# Fitting a helical minibinder to a cyanobacterial metal-binding protein

How does a small helical protein hold on to a broad, greasy patch bordered by polar groups? That is the problem posed by this site on a metal-binding protein from Cyanophyceae. Its strands and loops present aliphatic and aromatic side chains that a partner can shield from water, alongside charged ones that are costly to bury unpaired.

All structures and outcomes here come from computation, not from experiment.

Target sequence: MSKPVLFVCQSCNLSSQKDLEPPLGISLVNRLNEINSDKFVVQAIECLWMCERGCVVALCANNLPTYLFTDLPLHEIPEALVKFAELYLNSKGKFIPHSKLPQVLQSAHVARIPAIQAG

Starting 90-residue binder: GHLKMSEEARERLMALMTAFRLLARLNPGNARNYQRAFHRQFEELIREHLGGDPRQRRAFQKLIRQLTNAKNEREIRRLMREVKRAMRRS

Backbone model:
Amino acid sequence: MSKPVLFVCQSCNLSSQKDLEPPLGISLVNRLNEINSDKFVVQAIECLWMCERGCVVALCANNLPTYLFTDLPLHEIPEALVKFAELYLNSKGKFIPHSKLPQVLQSAHVARIPAIQAG
Amino acid sequence: GHLKMSEEARERLMALMTAFRLLARLNPGNARNYQRAFHRQFEELIREHLGGDPRQRRAFQKLIRQLTNAKNEREIRRLMREVKRAMRRS
């Protein structure tokens, strides 16, 4: 059974804080790895092509929708992403309304891409 | 207004591009199925914003294939300018 993957752009900072070292994305990866309970894989990626909208993460799995978050706020994000990943798994591919997102994530921009079927 | 509709379509295209490339990276053996599925979604998005003009749709199908192969945001921005240019010539 393959786990979902949470891709995290490791090069992203907010436009107002572009000089942070390490970039916010790297700090986010480190914190997610500290609290991850093995329900999903955290994977750093160099670029998600939306770095001007940092921070950027995407939650993907085979046969489930992809959720792409941009404009992530700075605080409580790792915990909110873990909580969302649990909701994502429990949804089994069903639509998750914006109002059901963890509150911290409701301030982010969300793109939902429907599940891709084989064939 | 008017710019909001165009900007929203651009943002949606970028999100679809990102999702396609991430899913293809996650499961390379399924990349062709992802490409076909995302081409359908790209076509629907373009149709909603451009209508059903057959000539325009053919031009955008070619550009969508280039977009699915784009390597970075600069290349995506260049391709989006080509899409805008193609719309004016139709």

At the outset, the binder's first helix lies across the site. Leu22 touches the target's Phe7, Leu48 and Cys60, and Glu11 forms a salt bridge with the target's Arg53. The second helix covers the target's Ile113 and Ile116.

Each round mutates the parent sequence, meaning the best design so far, and is compared with it. Residues belong to the binder unless identified as the target's.

## Round 1: Leu26 and Asn72

Q: With isoleucine in place of both Leu26 and Asn72, is predicted binding worse than the parent's?

A: Yes, worse, and the parent stays. Leu26 rests on the target's Cys60 and Ala61, while Asn72 sits in a loop without a lasting contact. The variant cannot be placed on the target reliably. Isoleucine's branch near the backbone may fit poorly at 26, but either mutation could be responsible.

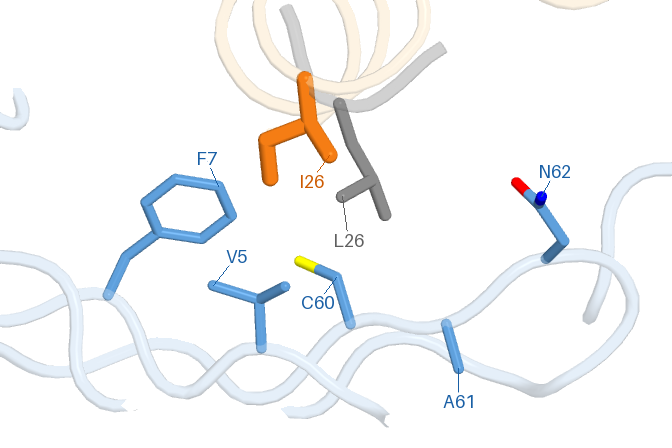
Isoleucine replacing Leu26, overlaid on the parent's pose near the target's Cys60 and Ala61, with the old side chain gray, the new orange and target residues blue. Throughout, dashed lines are the polar contacts of just the one model drawn; some don't hold up in repeat predictions, and the text doesn't count them.

## Round 2: Phe38

Q: Is tyrosine in place of Phe38 predicted to bind more tightly?

A: Yes, more tightly, and it is kept. Both rings lie against the target's Ile113 and Ile116 from the second helix. Elsewhere, Glu7 gains a salt bridge to the target's Arg53, and Thr18 loses its packing against the target's Leu48. Tyrosine's hydroxyl may suit a partly exposed position, though the ring's own contacts don't explain the gain.

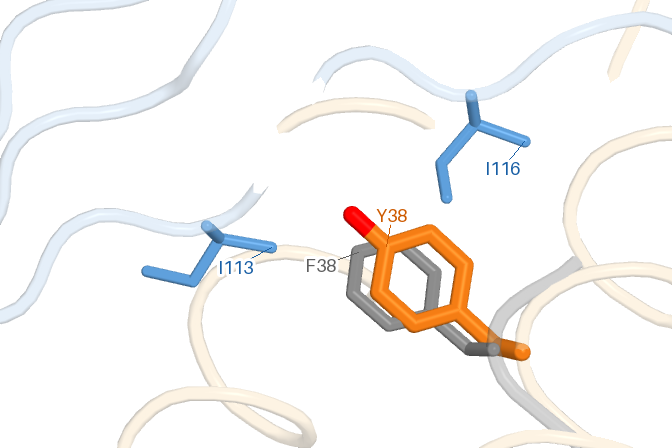
Tyrosine replacing Phe38 beside the target's Ile113 and Ile116.

## Round 3: Asn27

Q: What is the predicted consequence of aspartate in place of Asn27?

A: Greatly reduced binding, so it is dropped. Asn27, in the loop after the first helix, only grazes the target's Asn62, yet the variant has no dependable bound structure. Aspartate has nearly the same shape, which suggests that the trouble is its negative charge or the loss of a hydrogen-bond donor.

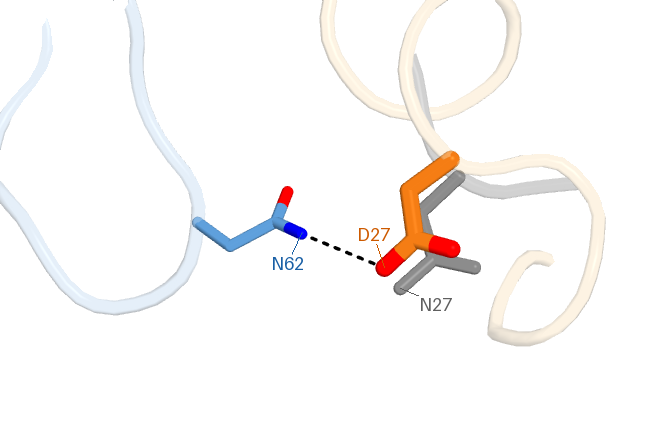
Aspartate replacing Asn27 near the target's Asn62.

## Round 4: Glu7 and Arg12

Q: With proline in place of Glu7 and tyrosine in place of Arg12, does the modelled binder become less sticky?

A: No, it becomes stickier, and both mutations carry forward. Proline gives up Glu7's salt bridge to the target's Arg53, while Tyr12 reaches the target's Ile113, where arginine had no stable contact. Leu16 and Leu23 pick up the target's Ile113 and Cys60 respectively, and Asn27 hydrogen-bonds to the target's Asn62, although the second helix loses some packing. Better seating of the first helix may outweigh the losses.

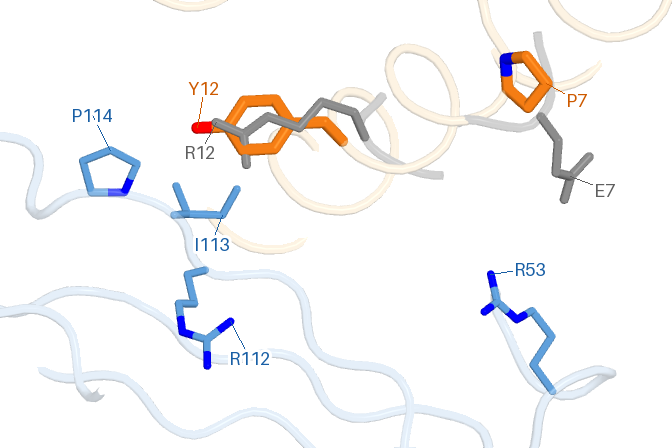
Proline replacing Glu7 and tyrosine replacing Arg12, with the target's Arg53 and Ile113.

## Round 5: Val83

Q: Can isoleucine in place of Val83 out-bind the parent in the prediction?

A: Yes, it can, and it joins the parent sequence. Neither side chain on the fourth helix holds a contact with the target, and Lys84 even loses a hydrogen bond to the backbone of the target's Trp49. The contacts don't account for this gain; the extra carbon might improve packing within the binder.

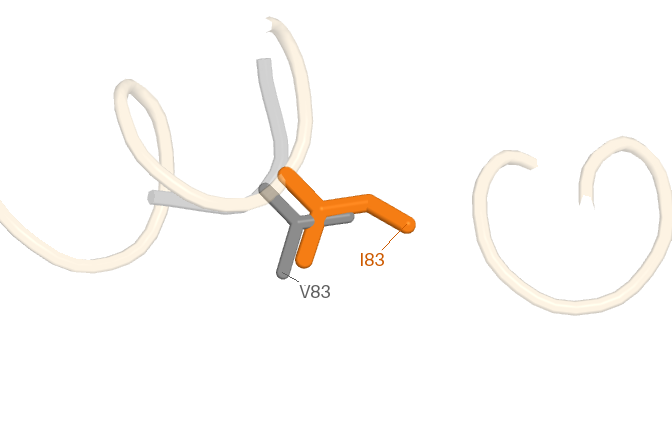
Isoleucine replacing Val83, with no target residue close enough to draw.

## Round 6: Leu22

Q: Better, worse or tie: how is asparagine in place of Leu22 predicted to fare?

A: Worse, by a wide margin, and it is discarded. Leu22 nestles among the target's Phe7, Leu48 and Cys60, whereas the asparagine variant finds no convincing placement. An amide buried here would probably shed its water without gaining hydrogen bonds in return.

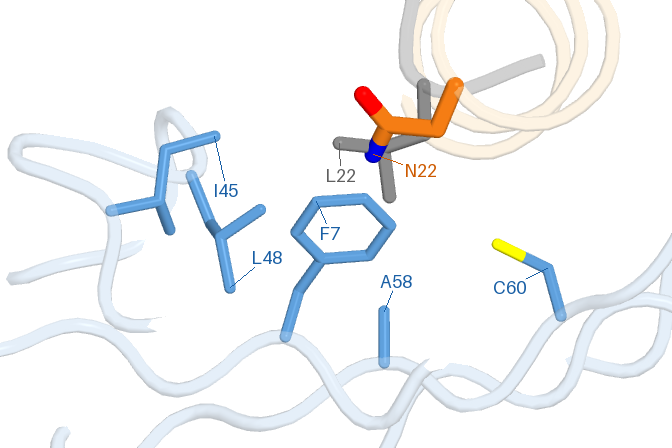
Asparagine replacing Leu22, overlaid on the parent's pose among the target's Phe7, Leu48 and Cys60.

## Round 7: Glu11 and Tyr12

Q: Is predicted binding worse with asparagine in place of Glu11 and methionine in place of Tyr12?

A: Yes, far worse, so neither is kept. Glu11 pairs with the target's Arg53 and hydrogen-bonds to its His109, but neutral asparagine only brushes that arginine. Methionine lets go of the target's Ile113, as does Leu16. Two neighbouring anchors disappear together, so the blame cannot be divided.

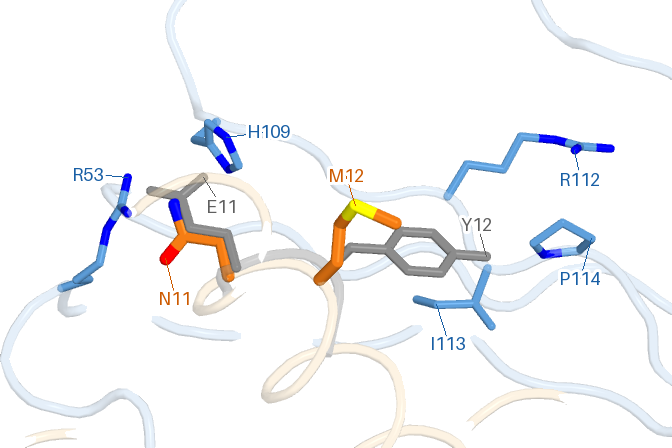
Asparagine replacing Glu11 and methionine replacing Tyr12, near the target's Arg53, His109 and Ile113.

## Round 8: Thr18 and Asn33

Q: Do isoleucine in place of Thr18 and phenylalanine in place of Asn33 give tighter predicted binding?

A: Yes, tighter, and both enter the parent sequence. Thr18 only skims the target's Leu48 and Trp49, while isoleucine settles against its Trp49, Met50 and Leu68. On the second helix, Asn33 touches the target's Ala118, and phenylalanine extends that to its Ile116 and Gln117. Lys84 also regains its hydrogen bond. Both swaps put nonpolar side chains on largely nonpolar surface, so either or both may help.

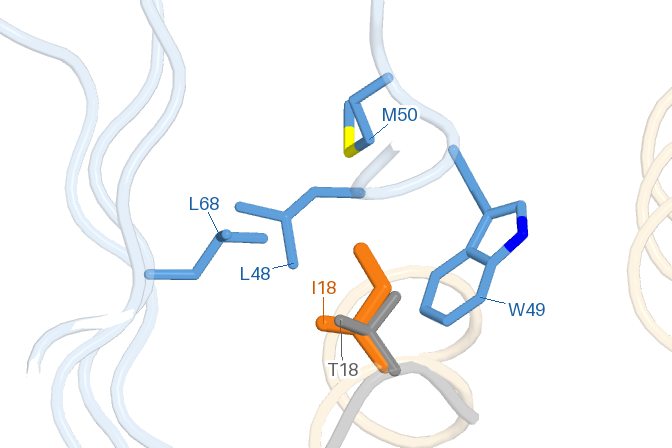
Isoleucine replacing Thr18 beside the target's Leu48, Trp49, Met50 and Leu68.

## Round 9: Arg25 and Tyr38

Q: What do phenylalanine in place of Arg25 and isoleucine in place of Tyr38 do to predicted binding?

A: They reduce it sharply, and the parent stands. Arg25 lies along the target's Phe7 and Ile45, but phenylalanine keeps only the first. Ile38 loses tyrosine's contact with the target's Ile116. Greasier side chains cover less of the target here, perhaps because reach and shape matter as much as hydrophobicity.

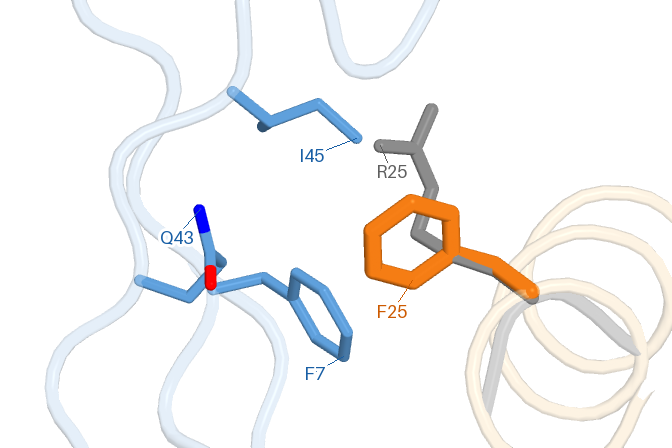
Phenylalanine replacing Arg25 near the target's Phe7, Gln43 and Ile45.

## Round 10: Arg21 and Leu26

Q: With phenylalanine in place of Arg21 and methionine in place of Leu26, is the binder expected to become less sticky?

A: No, stickier, and both are kept. Phe21 retains arginine's contact with the target's Trp49 and adds its Ile45. Leu26 by now touches the target's Val5 and Phe7, and methionine spans those plus its Cys60 and Ala61. A flexible, unbranched chain may follow this surface better than leucine or round 1's isoleucine, though Phe21 could equally explain the gain.

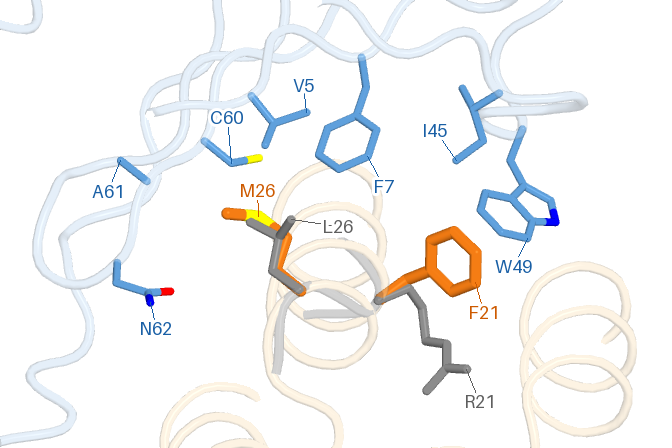
Phenylalanine replacing Arg21 and methionine replacing Leu26, with the target's Val5, Phe7, Ile45, Trp49, Cys60 and Ala61.

## Round 11: Ala19

Q: Is tryptophan in place of Ala19 predicted to out-bind the parent?

A: No, it falls far short and is dropped. Alanine sits against the target's Thr66 and Ile113. Tryptophan keeps both and adds the target's Ile116, but Leu23 comes away from the target's Cys60. The bulky ring probably wedges the first helix out of its close fit.

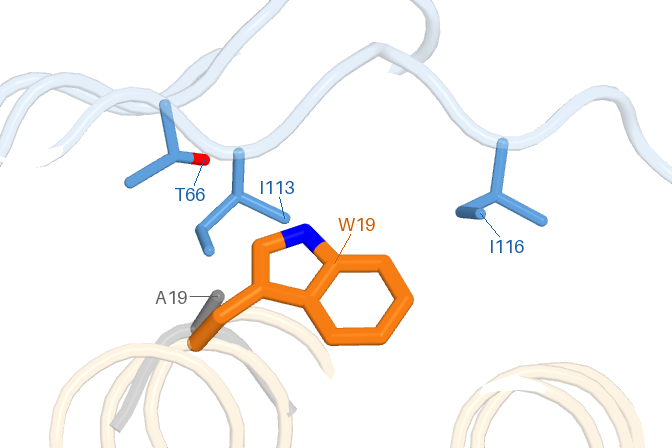
Tryptophan replacing Ala19 beside the target's Thr66, Ile113 and Ile116.

## Round 12: Glu43 and Arg89

Q: Is the prediction better, worse or a tie with methionine in place of Glu43 and asparagine in place of Arg89?

A: A tie, so the parent stays. These positions, on the second and fourth helices, make no persistent contact with the target before or after, which likely explains why their charges can go.

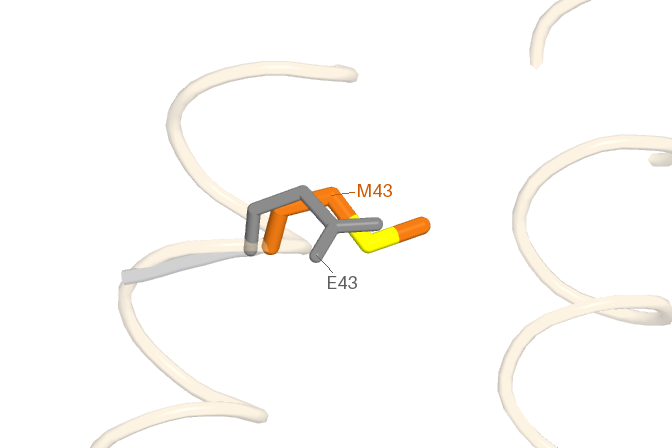
Methionine replacing Glu43, with no target residue near enough to show.

## Round 13: Gln41 and Arg88

Q: Do methionine in place of Gln41 and aspartate in place of Arg88 worsen predicted binding?

A: No, it is comparable, and neither is adopted. Gln41 grazes the target's Ile116, while methionine rests on both that residue and the target's Pro114. Position 88 remains out of contact, and Lys84 loses its backbone hydrogen bond to the target's Trp49. The changes may cancel, or each may matter little.

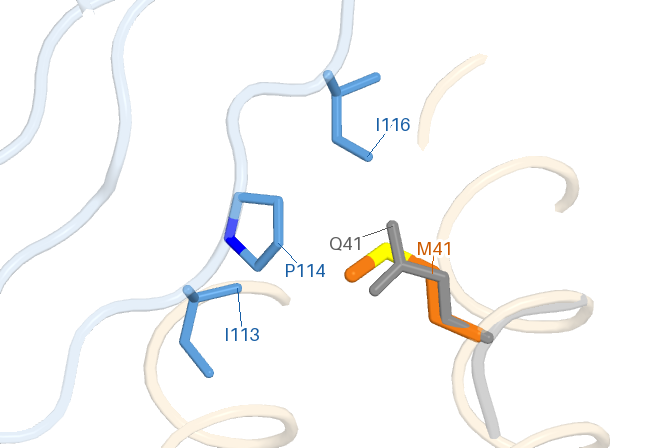
Methionine replacing Gln41 near the target's Pro114 and Ile116.

## Round 14: Glu11

Q: Does aspartate in place of Glu11 bind more tightly in the model?

A: No, about as tightly, and glutamate stays. The shorter acid keeps the salt bridge to the target's Arg53 but misses its His109, and Met14 slips off the target's Trp49. Read with round 7, this suggests that charge matters more than length here.

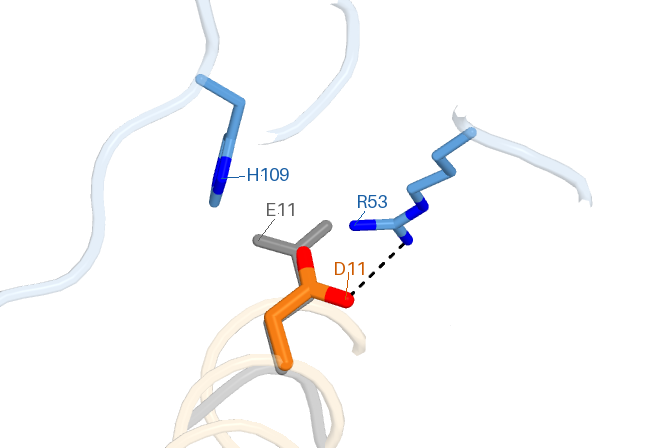
Aspartate replacing Glu11 beside the target's Arg53 and His109.

## Round 15: Leu23 and Arg81

Q: What is the predicted effect of phenylalanine in place of Leu23 and asparagine in place of Arg81?

A: Essentially unaltered binding, so the parent is retained. Phe23 adds the target's Ala61 to leucine's contact with its Cys60. Asn81 hydrogen-bonds to the target's Trp49, which arginine hardly reaches. Meanwhile, Met14 leaves the target's Met50 and Ile18 leaves its Leu68, possibly offsetting those gains.

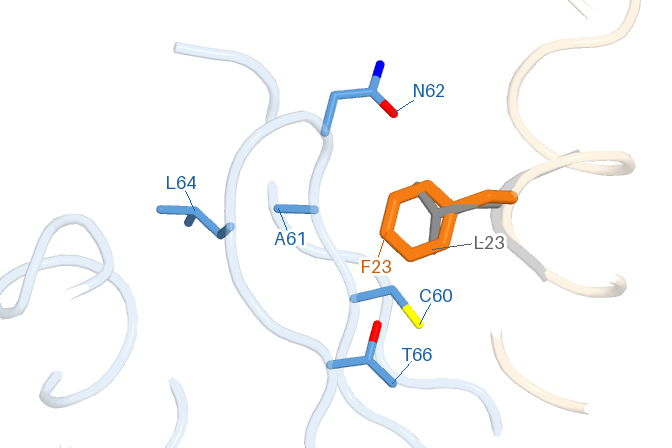
Phenylalanine replacing Leu23 near the target's Cys60 and Ala61.

## Round 16: Glu11 and Ile18

Q: With aspartate in place of Glu11 and valine in place of Ile18, is the modelled binder less sticky?

A: No, about equally sticky, and neither is kept. Aspartate again holds the target's Arg53 without its His109. In this parent, Ile18 touches the target's Leu48 and Leu68, and valine keeps only Leu48. Since aspartate alone also ties, the smaller hydrophobe seems sufficient.

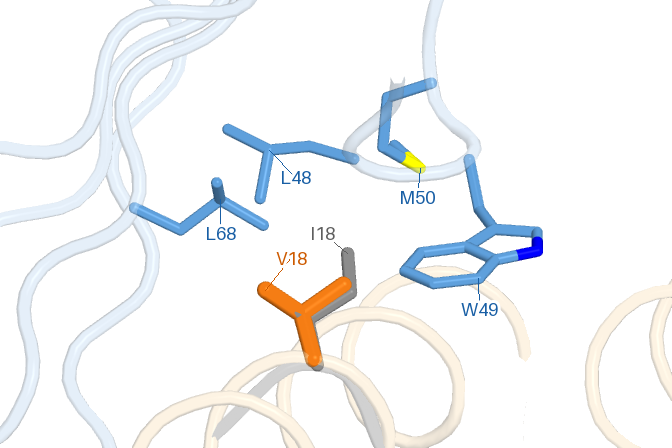
Valine replacing Ile18 near the target's Leu48 and Leu68.

## Round 17: Phe21 and Gln41

Q: Are tyrosine in place of Phe21 and glutamate in place of Gln41 predicted to out-bind the parent?

A: No, they tie, and the parent stays. Tyrosine covers the target's Ile45 and Trp49 just as phenylalanine does, so its hydroxyl appears to be tolerated. Glutamate leans on the target's Ile116, which glutamine only brushes, without evident benefit.

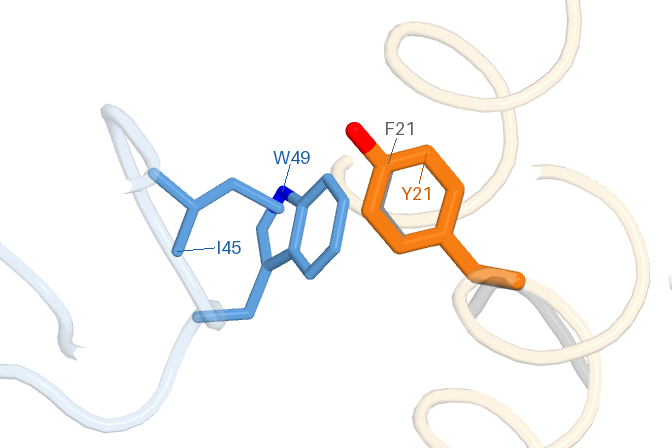
Tyrosine replacing Phe21 beside the target's Ile45 and Trp49.

## The best design

The round 10 design is the best overall, with a confidently modelled interface and far better predicted binding than the start. It carries Pro7, Tyr12, Ile18, Phe21, Met26, Phe33, Tyr38 and Ile83.

Final sequence: GHLKMSPEAREYLMALMIAFFLLARMNPGNARFYQRAYHRQFEELIREHLGGDPRQRRAFQKLIRQLTNAKNEREIRRLMREIKRAMRRS

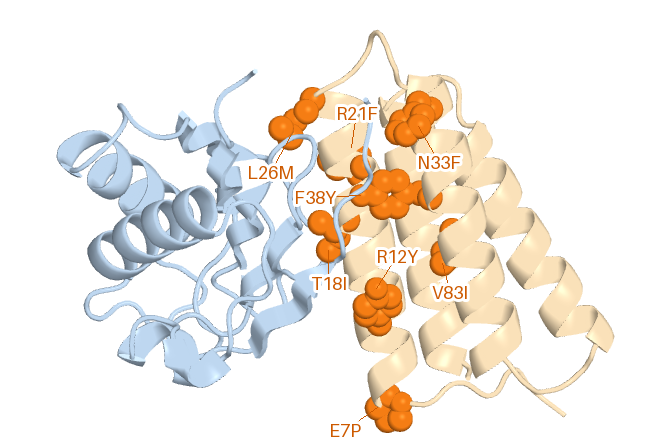
The final complex, with the target pale blue, the binder pale orange and side chains that differ from the start as orange spheres.

## What this target wants

The predictions favor a closely fitted nonpolar face on the first helix: leucine at 22 against the target's Phe7, Leu48 and Cys60, small alanine at 19, and isoleucine or valine at 18. An aromatic ring at 21, methionine at 26 and tyrosine at 12 extend that face, though each arrives with another mutation. On the second helix, Tyr38 and Phe33 cover the target's Ile116.

At the edges, the predictions favor an acid at 11 for the target's Arg53 and a neutral amide at 27 for its Asn62. The fourth helix flanks the target's Trp49, and Ile83 helps without touching the target.

They argue against a polar group at 22, bulk at 19 and a negative charge at 27. Paired mutations also caution against losing Glu11's charge together with Tyr12's ring, or replacing Arg25 together with Tyr38. Extra contacts at the rim, as at 41, bring no clear predicted gain.